The target is a DsrE family protein from unclassified Allobranchiibius, possibly a single domain of it.

Target sequence: MRIPDDQDPSVVMHLPDQTTLAAGLLSATNMRRELGQETVIEIVVQGAAVRHLCNDSDLSSTIKKTLLHGCTVAACGNSLRAQNLDPQLLIDGINVVPSAVAYVAQRQWRGAAYVRL

Starting nanobody, numbered sequentially along the chain: QVQLVESGGGLVQPGGSLRLSCAASGSFFSYFNAGWYRQAPGKQRELVAHITSKGTTGYADSVKGRFTISRDNAKNTVYLQMNSLKPEDTAVYYCNEVMIYYRGGGLVVSTRLGSWGQGTQVTVSS

The predicted pose of the binder on its target:
């Protein structure tokens, strides 16, 4: 098993609202296919879009497939609290970062390519 | 912001047990995935166990069957129960957040952005 590190080529895909989430998940799959297995692909979700990261979401099967393809999905912790989401409803394997925009900045400081949809 | 403090280390004889605690402060504890790492002198830090926010666990082969990770969301704490300790388990133990991928039913854990705590020393010696 491979553990991603700072030396791997990486992409942070920033999805700031719910209207782009389905397209973003598809784009991440396409990105994996074109960029190969060594690339770290992180999908960062914030705002109301975090509601779709729950097991009862229409997108849950698509998100689970995205995780199985080795993409990371990270939710904004501030957004999760604002939406009052039960942590037990989150799809297993979703990562949480305190602030999506701070995380995106930190990833770019370490060389991640920024993609916004 | 989550801040994590490790405790519970000590000196034990081979075959002994210890329980490590990782106390979290700040918001988000119930949402984050956590792991216990260890670093022996001259070695790289390695993940020994992880637990998702939903309680799903995984272990390094070297500790399977001997170590148990658990969490108590009411106490904002992650535990590592270490049984049947061996001299090879001697290390400083750290807890931290983990980022999780799923591949073929296995776990890939990434390096977290951020800092490490002071850790807690575990020494297994006769």
């Amino acid at each position: 098993m491979r553990i991603p590190d700072d030396q791997d080529p990486s992409v942070v895909m920033h999805l700031p609202d719910q209207t782009t989430l389905a397209a973003g998940l598809l784009s991440a799959t396409n990105m994996r296919r074109e960029l190969g297995q060594e690339t770290v692909i992180e999908i960062v979700v914030q705002g109301a879009a975090v509601r779709h990261l729950c097991n009862d979401s229409d997108l849950s099967s698509t998100i689970k497939k995205t995780l199985l393809h080795g993409c990371t999905v990270a939710a904004c912790g501030n957004s999760l609290r604002a939406q009052n989401l039960d942590p037990q409803l989150l799809i297993d394997g979703i990562n949480v970062v305190p602030s999506a925009v701070a995380y995106v900045a930190q990833r770019q400081w370490r060389g991640a390519a920024y993609v916004r949809l | 912001q989550v801040q994590l403090v490790e405790s519970g280390g000590g000196l034990v004889q081979p075959g002994g047990s210890l329980r490590l605690s990782c106390a979290a402060s700040g918001s988000f504890f119930s949402y984050f995935n956590a792991g216990w790492y260890r670093q022996a002198p001259g070695k790289q830090r390695e993940l020994v166990a992880h637990i998702t926010s939903k309680g799903t666990t995984g272990y390094a082969d070297s500790v399977k069957g001997r170590f148990t990770i658990s969490r108590d969301n009411a106490k904002n704490t992650v535990y590592l129960q270490m049984n049947s300790l061996k001299p090879e388990d001697t290390a400083v133990y750290y807890c931290n957040e983990v980022m999780i991928y799923y591949r073929g039913g296995g776990l890939v854990v990434s390096t977290r952005l951020g800092s490490w705590g002071q850790g807690t020393q575990v020494t297994v010696s006769s």

All structures and binding effects here are computed, and none has been measured.

## Round 1

Problem: What does G104R do in the binder's CDR3?

Solution: It is predicted to strengthen binding and becomes the current lead. Glycine had no stable contact, whereas arginine lies against target Gln37 and forms a salt bridge with target Glu38. Binder Arg103 also pairs with target Asp8, so charge complementarity probably helps.

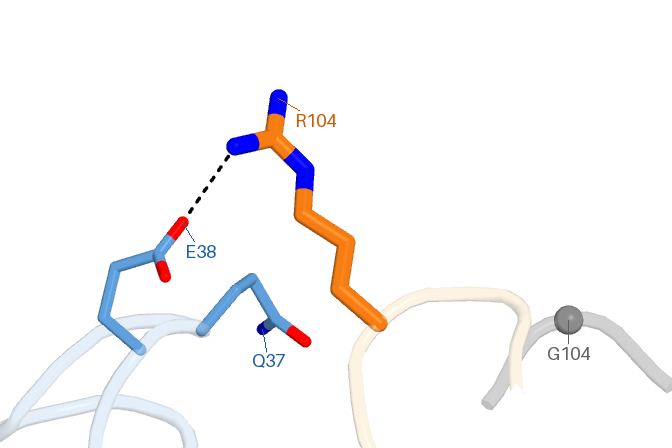
G104R beside target Gln37 and Glu38, with the old side chain gray, the new one orange and target residues blue. Only one of the repeated predictions is pictured each time, with dashes for its possible hydrogen bonds; the text follows the consensus of the predictions, so the two can differ.

## Round 2

Problem: How does S27A in CDR1 compare?

Solution: The modelled interaction is essentially unchanged, and the lead stays. Serine hydrogen-bonds to target Arg81, while alanine only grazes it, suggesting that this bond contributes little.

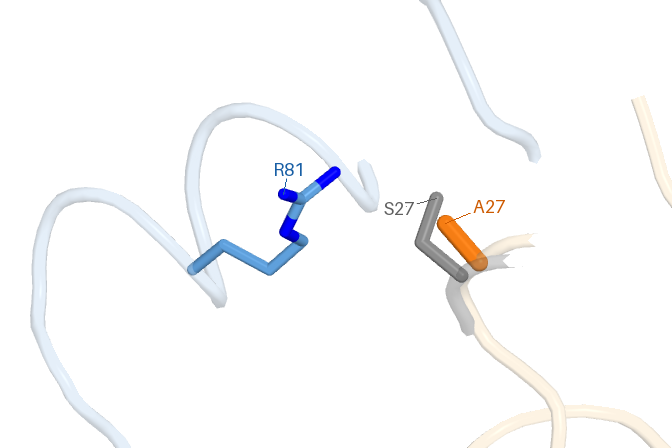
S27A with target Arg81.

## Round 3

Problem: What follows from Y101L in CDR3?

Solution: The calculation disfavors it. Tyrosine rests on target Pro4 and Thr72 and hydrogen-bonds to target Tyr103. Leucine touches target Gly70 and Thr72 but loses the other contacts, plausibly because it is shorter and has no hydroxyl.

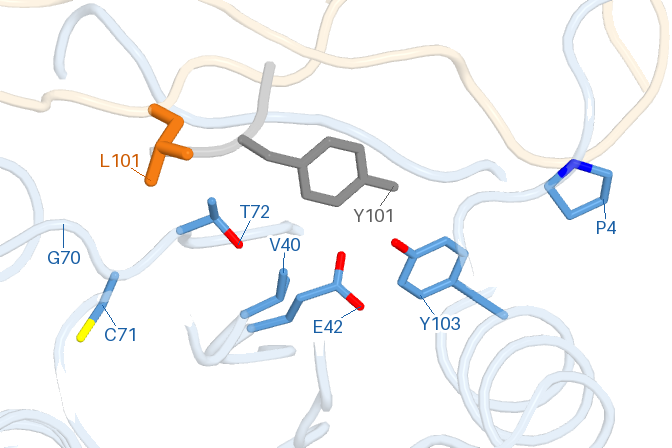
Y101L with target Pro4, Gly70, Thr72 and Tyr103.

## Round 4

Problem: How does K54Y+I100V, spanning CDR2 and CDR3, fare?

Solution: It is strongly disfavored by the calculation, which finds no reliable binding arrangement. In the lead, binder Lys54 hydrogen-bonds to the backbone of target Gln88 and Leu90, and binder Ile100 uses its backbone to bond with target Asn95. This round cannot separate the two mutations.

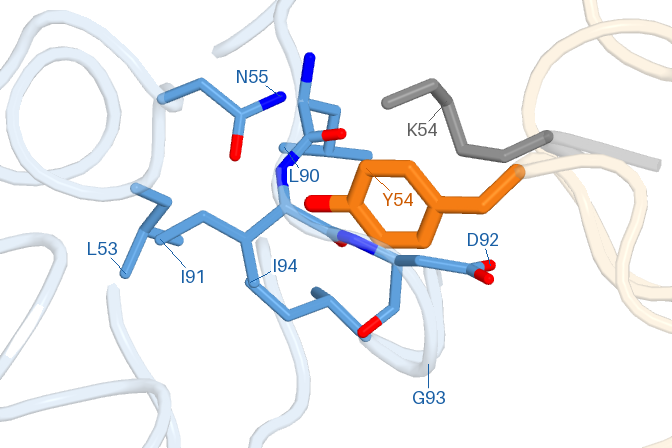
K54Y laid onto the earlier pose, near target Leu90, Asp92 and Gly93.

## Round 5

Problem: What about K54Y alone?

Solution: The modelled interaction gets weaker. Tyrosine still touches target Asp92 but loses lysine's backbone hydrogen bonds, which a flexible chain ending in an amine seems better placed to make. The decline is milder than in round 4, suggesting that I100V added to that loss.

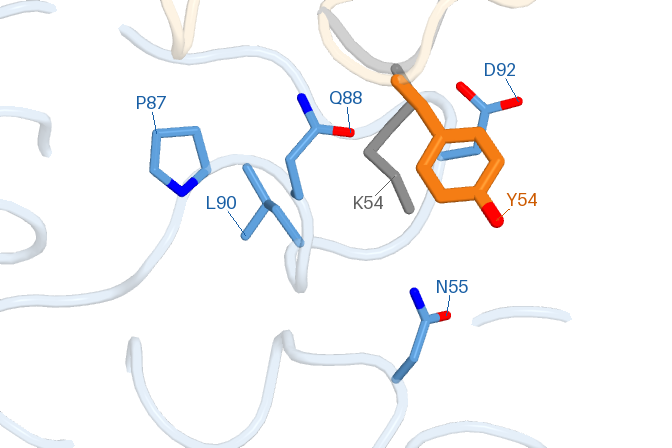
K54Y with target Gln88, Leu90 and Asp92.

## Round 6

Problem: What happens with N33D in CDR1?

Solution: Predicted binding weakens sharply, and the complex cannot be modelled with confidence. Binder Asn33 hydrogen-bonds to target Asn95. Aspartate has nearly the same shape but trades a hydrogen-bond donor for negative charge, which this site probably accommodates poorly.

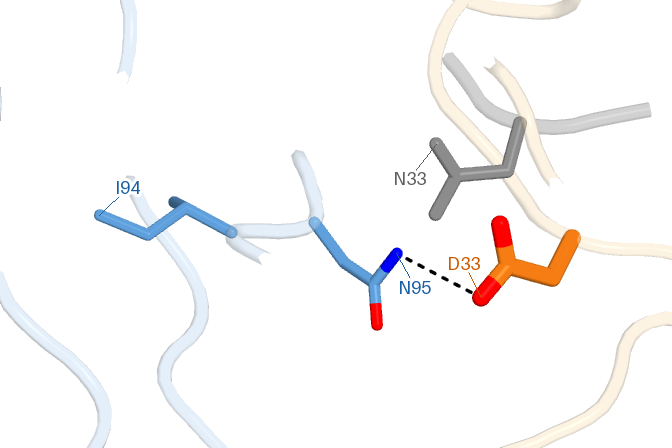
N33D with target Ile94 and Asn95.

## Round 7

Problem: Where does K54G+I100D leave the design?

Solution: The calculation strongly disfavors it and gives no dependable pose. Glycine removes the side chain that reached target Gln88 and Leu90, while aspartate puts a charge where isoleucine sat beside target Asn95. Either or both could be responsible.

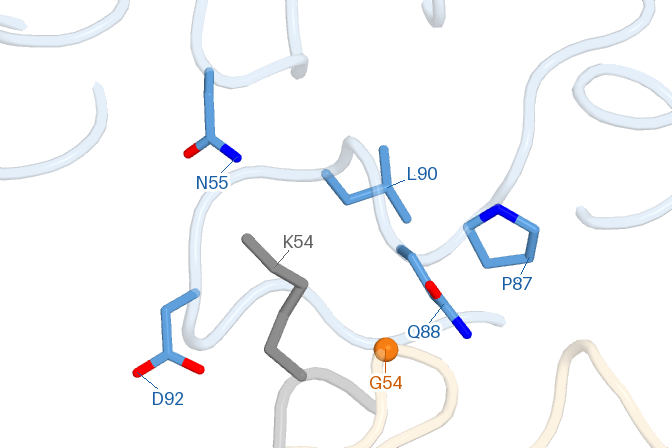
K54G with target Gln88, Leu90 and Asp92.

## Round 8

Problem: What is the effect of Y31I in CDR1?

Solution: The modelled interaction gets much weaker. Tyrosine lies against target Leu80, Pro87 and Val96 and hydrogen-bonds to the backbone of target Leu85. Isoleucine holds no lasting contact, and binder Phe28 and Ser30 lose contacts too, so the ring appears to anchor the loop.

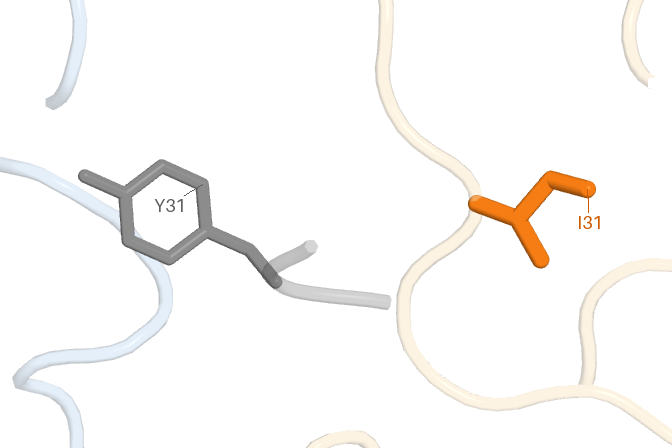
Y31I, with the old binder laid onto the new pose and no target residue close enough to draw.

## Round 9

Problem: How does K54Y+R112Y perform?

Solution: It is predicted to weaken binding. In CDR3, binder Tyr112 keeps arginine's contacts with target Val97 and Pro98, adds target Tyr103 and hydrogen-bonds to target Gln106. These gains apparently do not offset the bonds lost with binder Lys54, and R112Y is not tested alone.

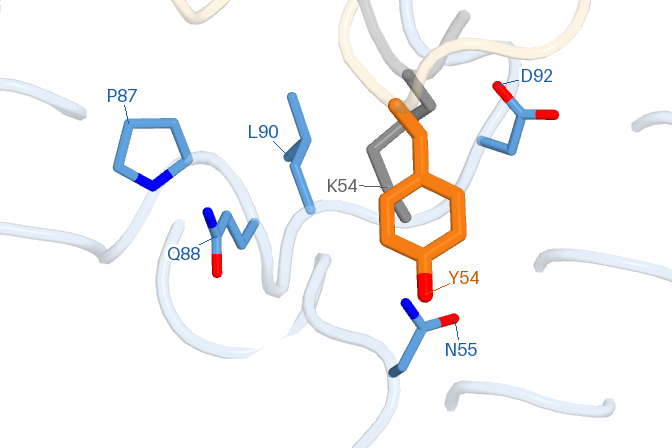
K54Y with target Gln88, Leu90 and Asp92.

## Round 10

Problem: What does R103W do in CDR3?

Solution: The calculation favors it, and it joins G104R in the current lead. Arginine's salt bridge with target Asp8 gives way to tryptophan packing against target Arg2, Ile3, Pro4, Asp8, Glu38 and Val40, with a hydrogen bond to the Glu38 backbone. Covering this broad patch seems worth more than the charge pair.

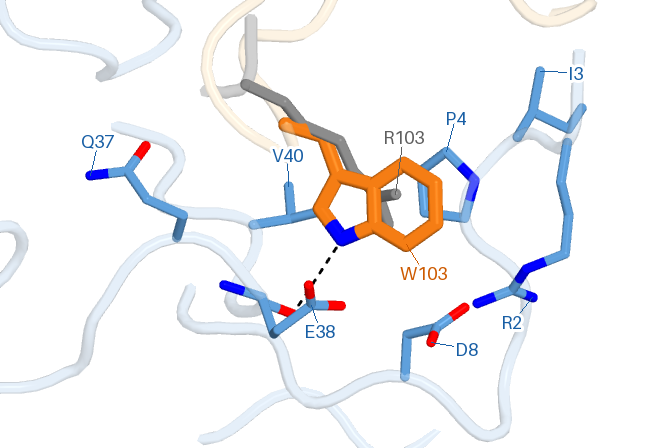
R103W with target Arg2, Ile3, Pro4, Asp8, Glu38 and Val40.

## Round 11

Problem: What comes of I100L+S110A, both in CDR3?

Solution: The modelled interaction gets stronger, and both mutations are carried forward. Binder Leu100 keeps the backbone bond to target Asn95 and adds contact with target Gly93. Binder Ala110 settles against target Ile3, which serine only brushed, and binder Val108 joins it. Closer nonpolar packing is a likely reason, though neither mutation can be credited alone.

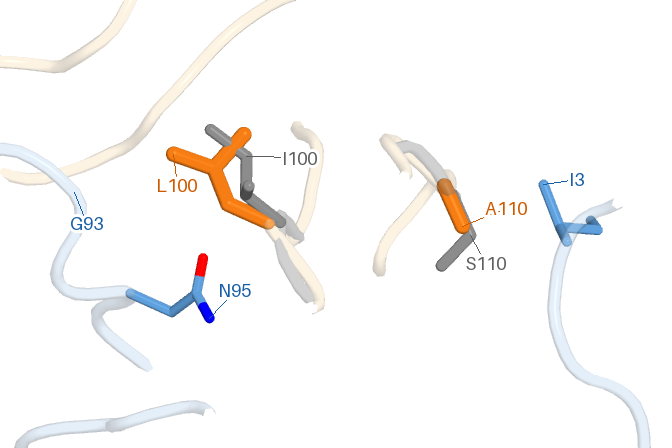
I100L+S110A with target Ile3, Gly93 and Asn95.

## Round 12

Problem: How does L107I in CDR3 compare?

Solution: Predicted binding is about the same, so the lead is kept. Neither side chain holds a contact with the target, and a few new contacts elsewhere make no evident difference.

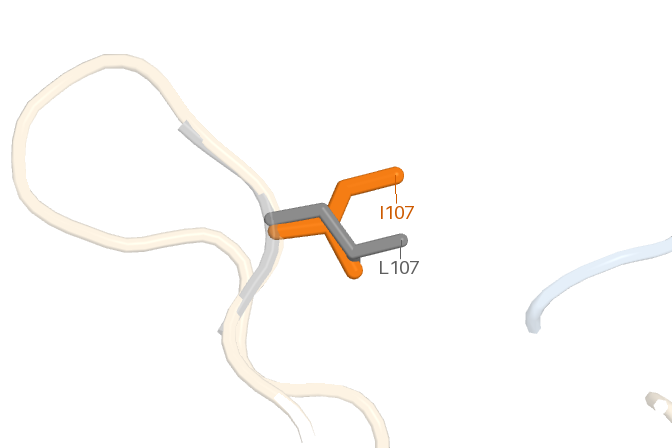
L107I, with no target residue close enough to draw.

## Round 13

Problem: What follows from Y102N in CDR3?

Solution: The calculation finds little difference, and tyrosine stays. The ring packs against target Leu67 and Gly70, whereas asparagine hydrogen-bonds to the backbone of target Leu67 and Cys71 and touches Gly70. Both keep a main-chain bond to target Thr72. Polar bonds seem to compensate for the lost ring.

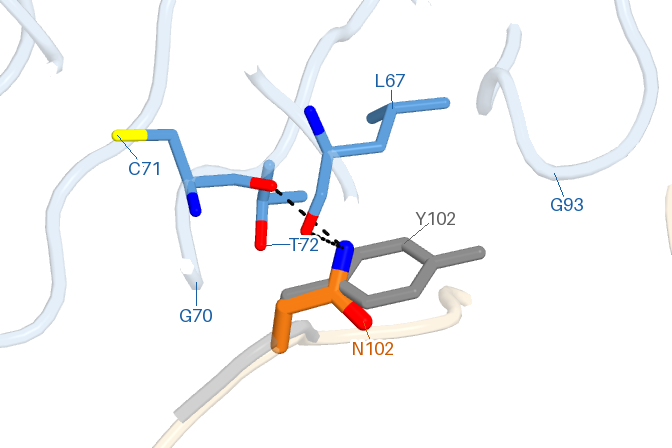
Y102N with target Leu67, Gly70, Cys71 and Thr72.

## Round 14

Problem: What is the effect of L100A?

Solution: It is predicted to weaken binding greatly. Alanine keeps the backbone bond to target Asn95 but loses target Gly93, and binder Tyr102 and Trp103 lose contacts with target Thr72 and Ile3, respectively. A bulky side chain here probably holds CDR3 in position.

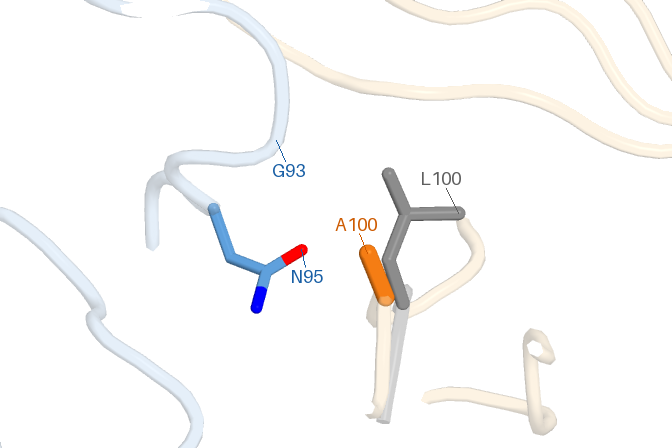
L100A with target Gly93 and Asn95.

## Round 15

Problem: How does Y102M fare?

Solution: This mutation is disfavored by the calculation. Methionine retains target Gly70 and the main-chain bond to target Thr72 but loses target Leu67. Tyrosine and asparagine each engage Leu67, which may be why they do better.

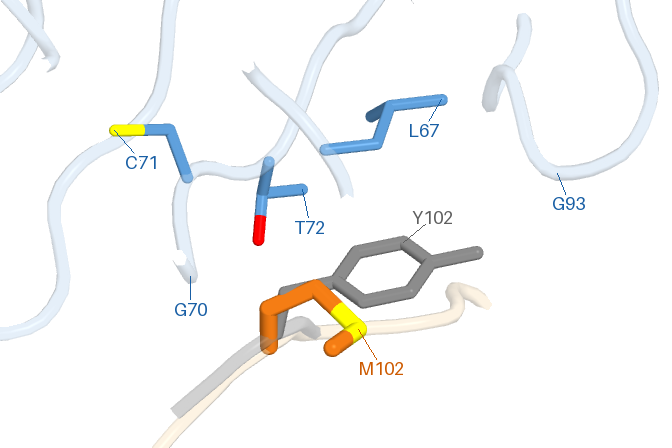
Y102M with target Leu67, Gly70 and Thr72.

## Round 16

Problem: What happens with L100S?

Solution: The modelled interaction becomes far weaker. The binder shifts, and serine only skims the target, losing leucine's contact with Gly93 and its backbone bond to Asn95. As with alanine, too little nonpolar bulk is the likely cause.

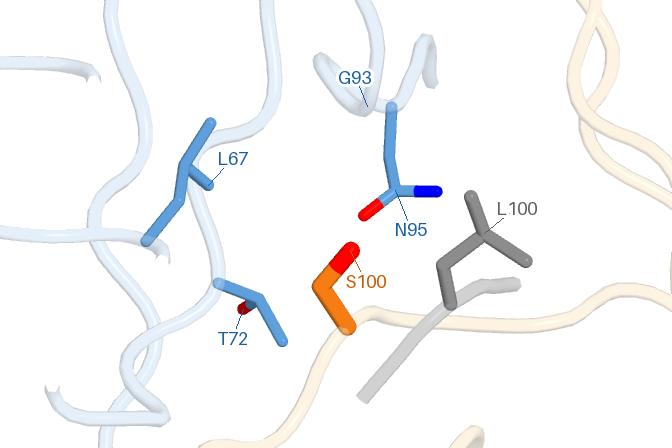
L100S with target Leu67, Thr72, Gly93 and Asn95.

## Round 17

Problem: What does S27A do in the current lead?

Solution: Predicted binding again holds steady, and serine is retained. Alanine rests against target Arg81 instead of hydrogen-bonding to it, an apparently even exchange.

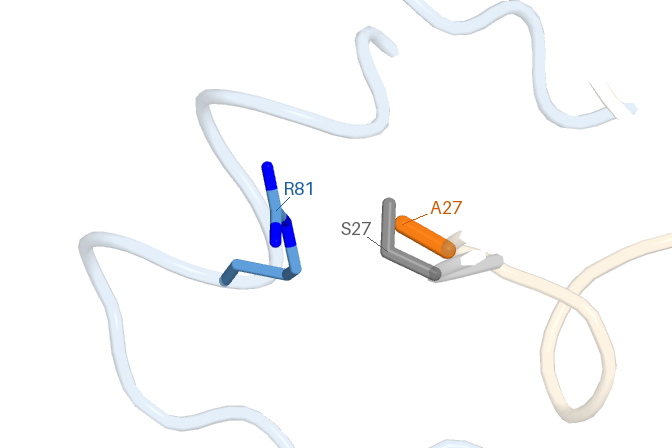
S27A with target Arg81.

## Round 18

Problem: How does F28S+A110L, spanning CDR1 and CDR3, perform?

Solution: The pair is predicted to weaken binding. Binder Phe28 covers target Gly77, Asn78, Arg81 and Pro98, while serine scarcely reaches Arg81. Binder Leu110 keeps target Ile3 and adds Pro4. Losing the ring is a plausible cause, but the mutations are not tested separately.

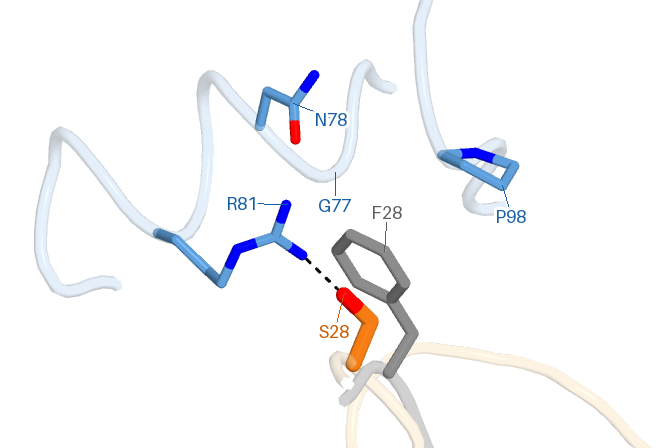
F28S with target Gly77, Asn78, Arg81 and Pro98.

## What the predictions favor

The best design comes from round 11 and carries I100L+R103W+G104R+S110A. Its predicted binding is much stronger than the starting nanobody's, and its interface is modelled with confidence.

Final sequence: QVQLVESGGGLVQPGGSLRLSCAASGSFFSYFNAGWYRQAPGKQRELVAHITSKGTTGYADSVKGRFTISRDNAKNTVYLQMNSLKPEDTAVYYCNEVMLYYWRGGLVVATRLGSWGQGTQVTVSS

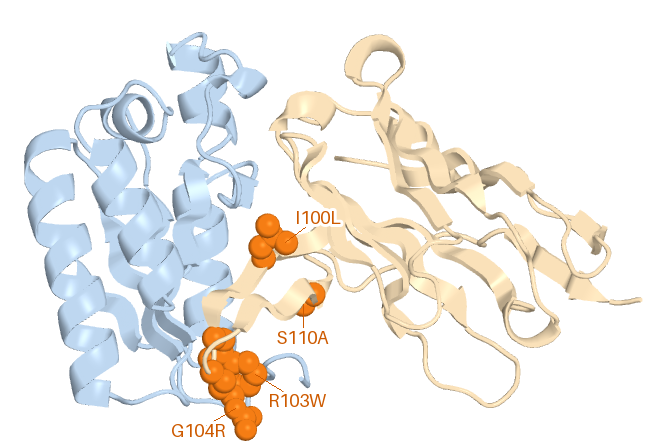
The final complex, with the target pale blue, the binder pale orange and the side chains that differ from the start as orange spheres.

In CDR1 and CDR2, the predictions favor binder Tyr31 against target Leu80 and Pro87, neutral Asn33 beside target Asn95, and Lys54 reaching the backbone of target Gln88 and Leu90. Binder Phe28 is probably worth keeping too.

In CDR3, they favor a bulky aliphatic residue such as leucine at 100, tyrosine at 101, and tyrosine or asparagine at 102. Tryptophan at 103 covers the target's N-terminal patch, and arginine at 104 complements target Glu38. Alanine at 110 is favored in combination with Leu100, while positions 27 and 107 tolerate the conservative changes tried.

The calculations argue against small side chains at binder position 100, aliphatic replacements for Tyr31 or Tyr101, negative charge at 33, tyrosine at 54 and methionine at 102.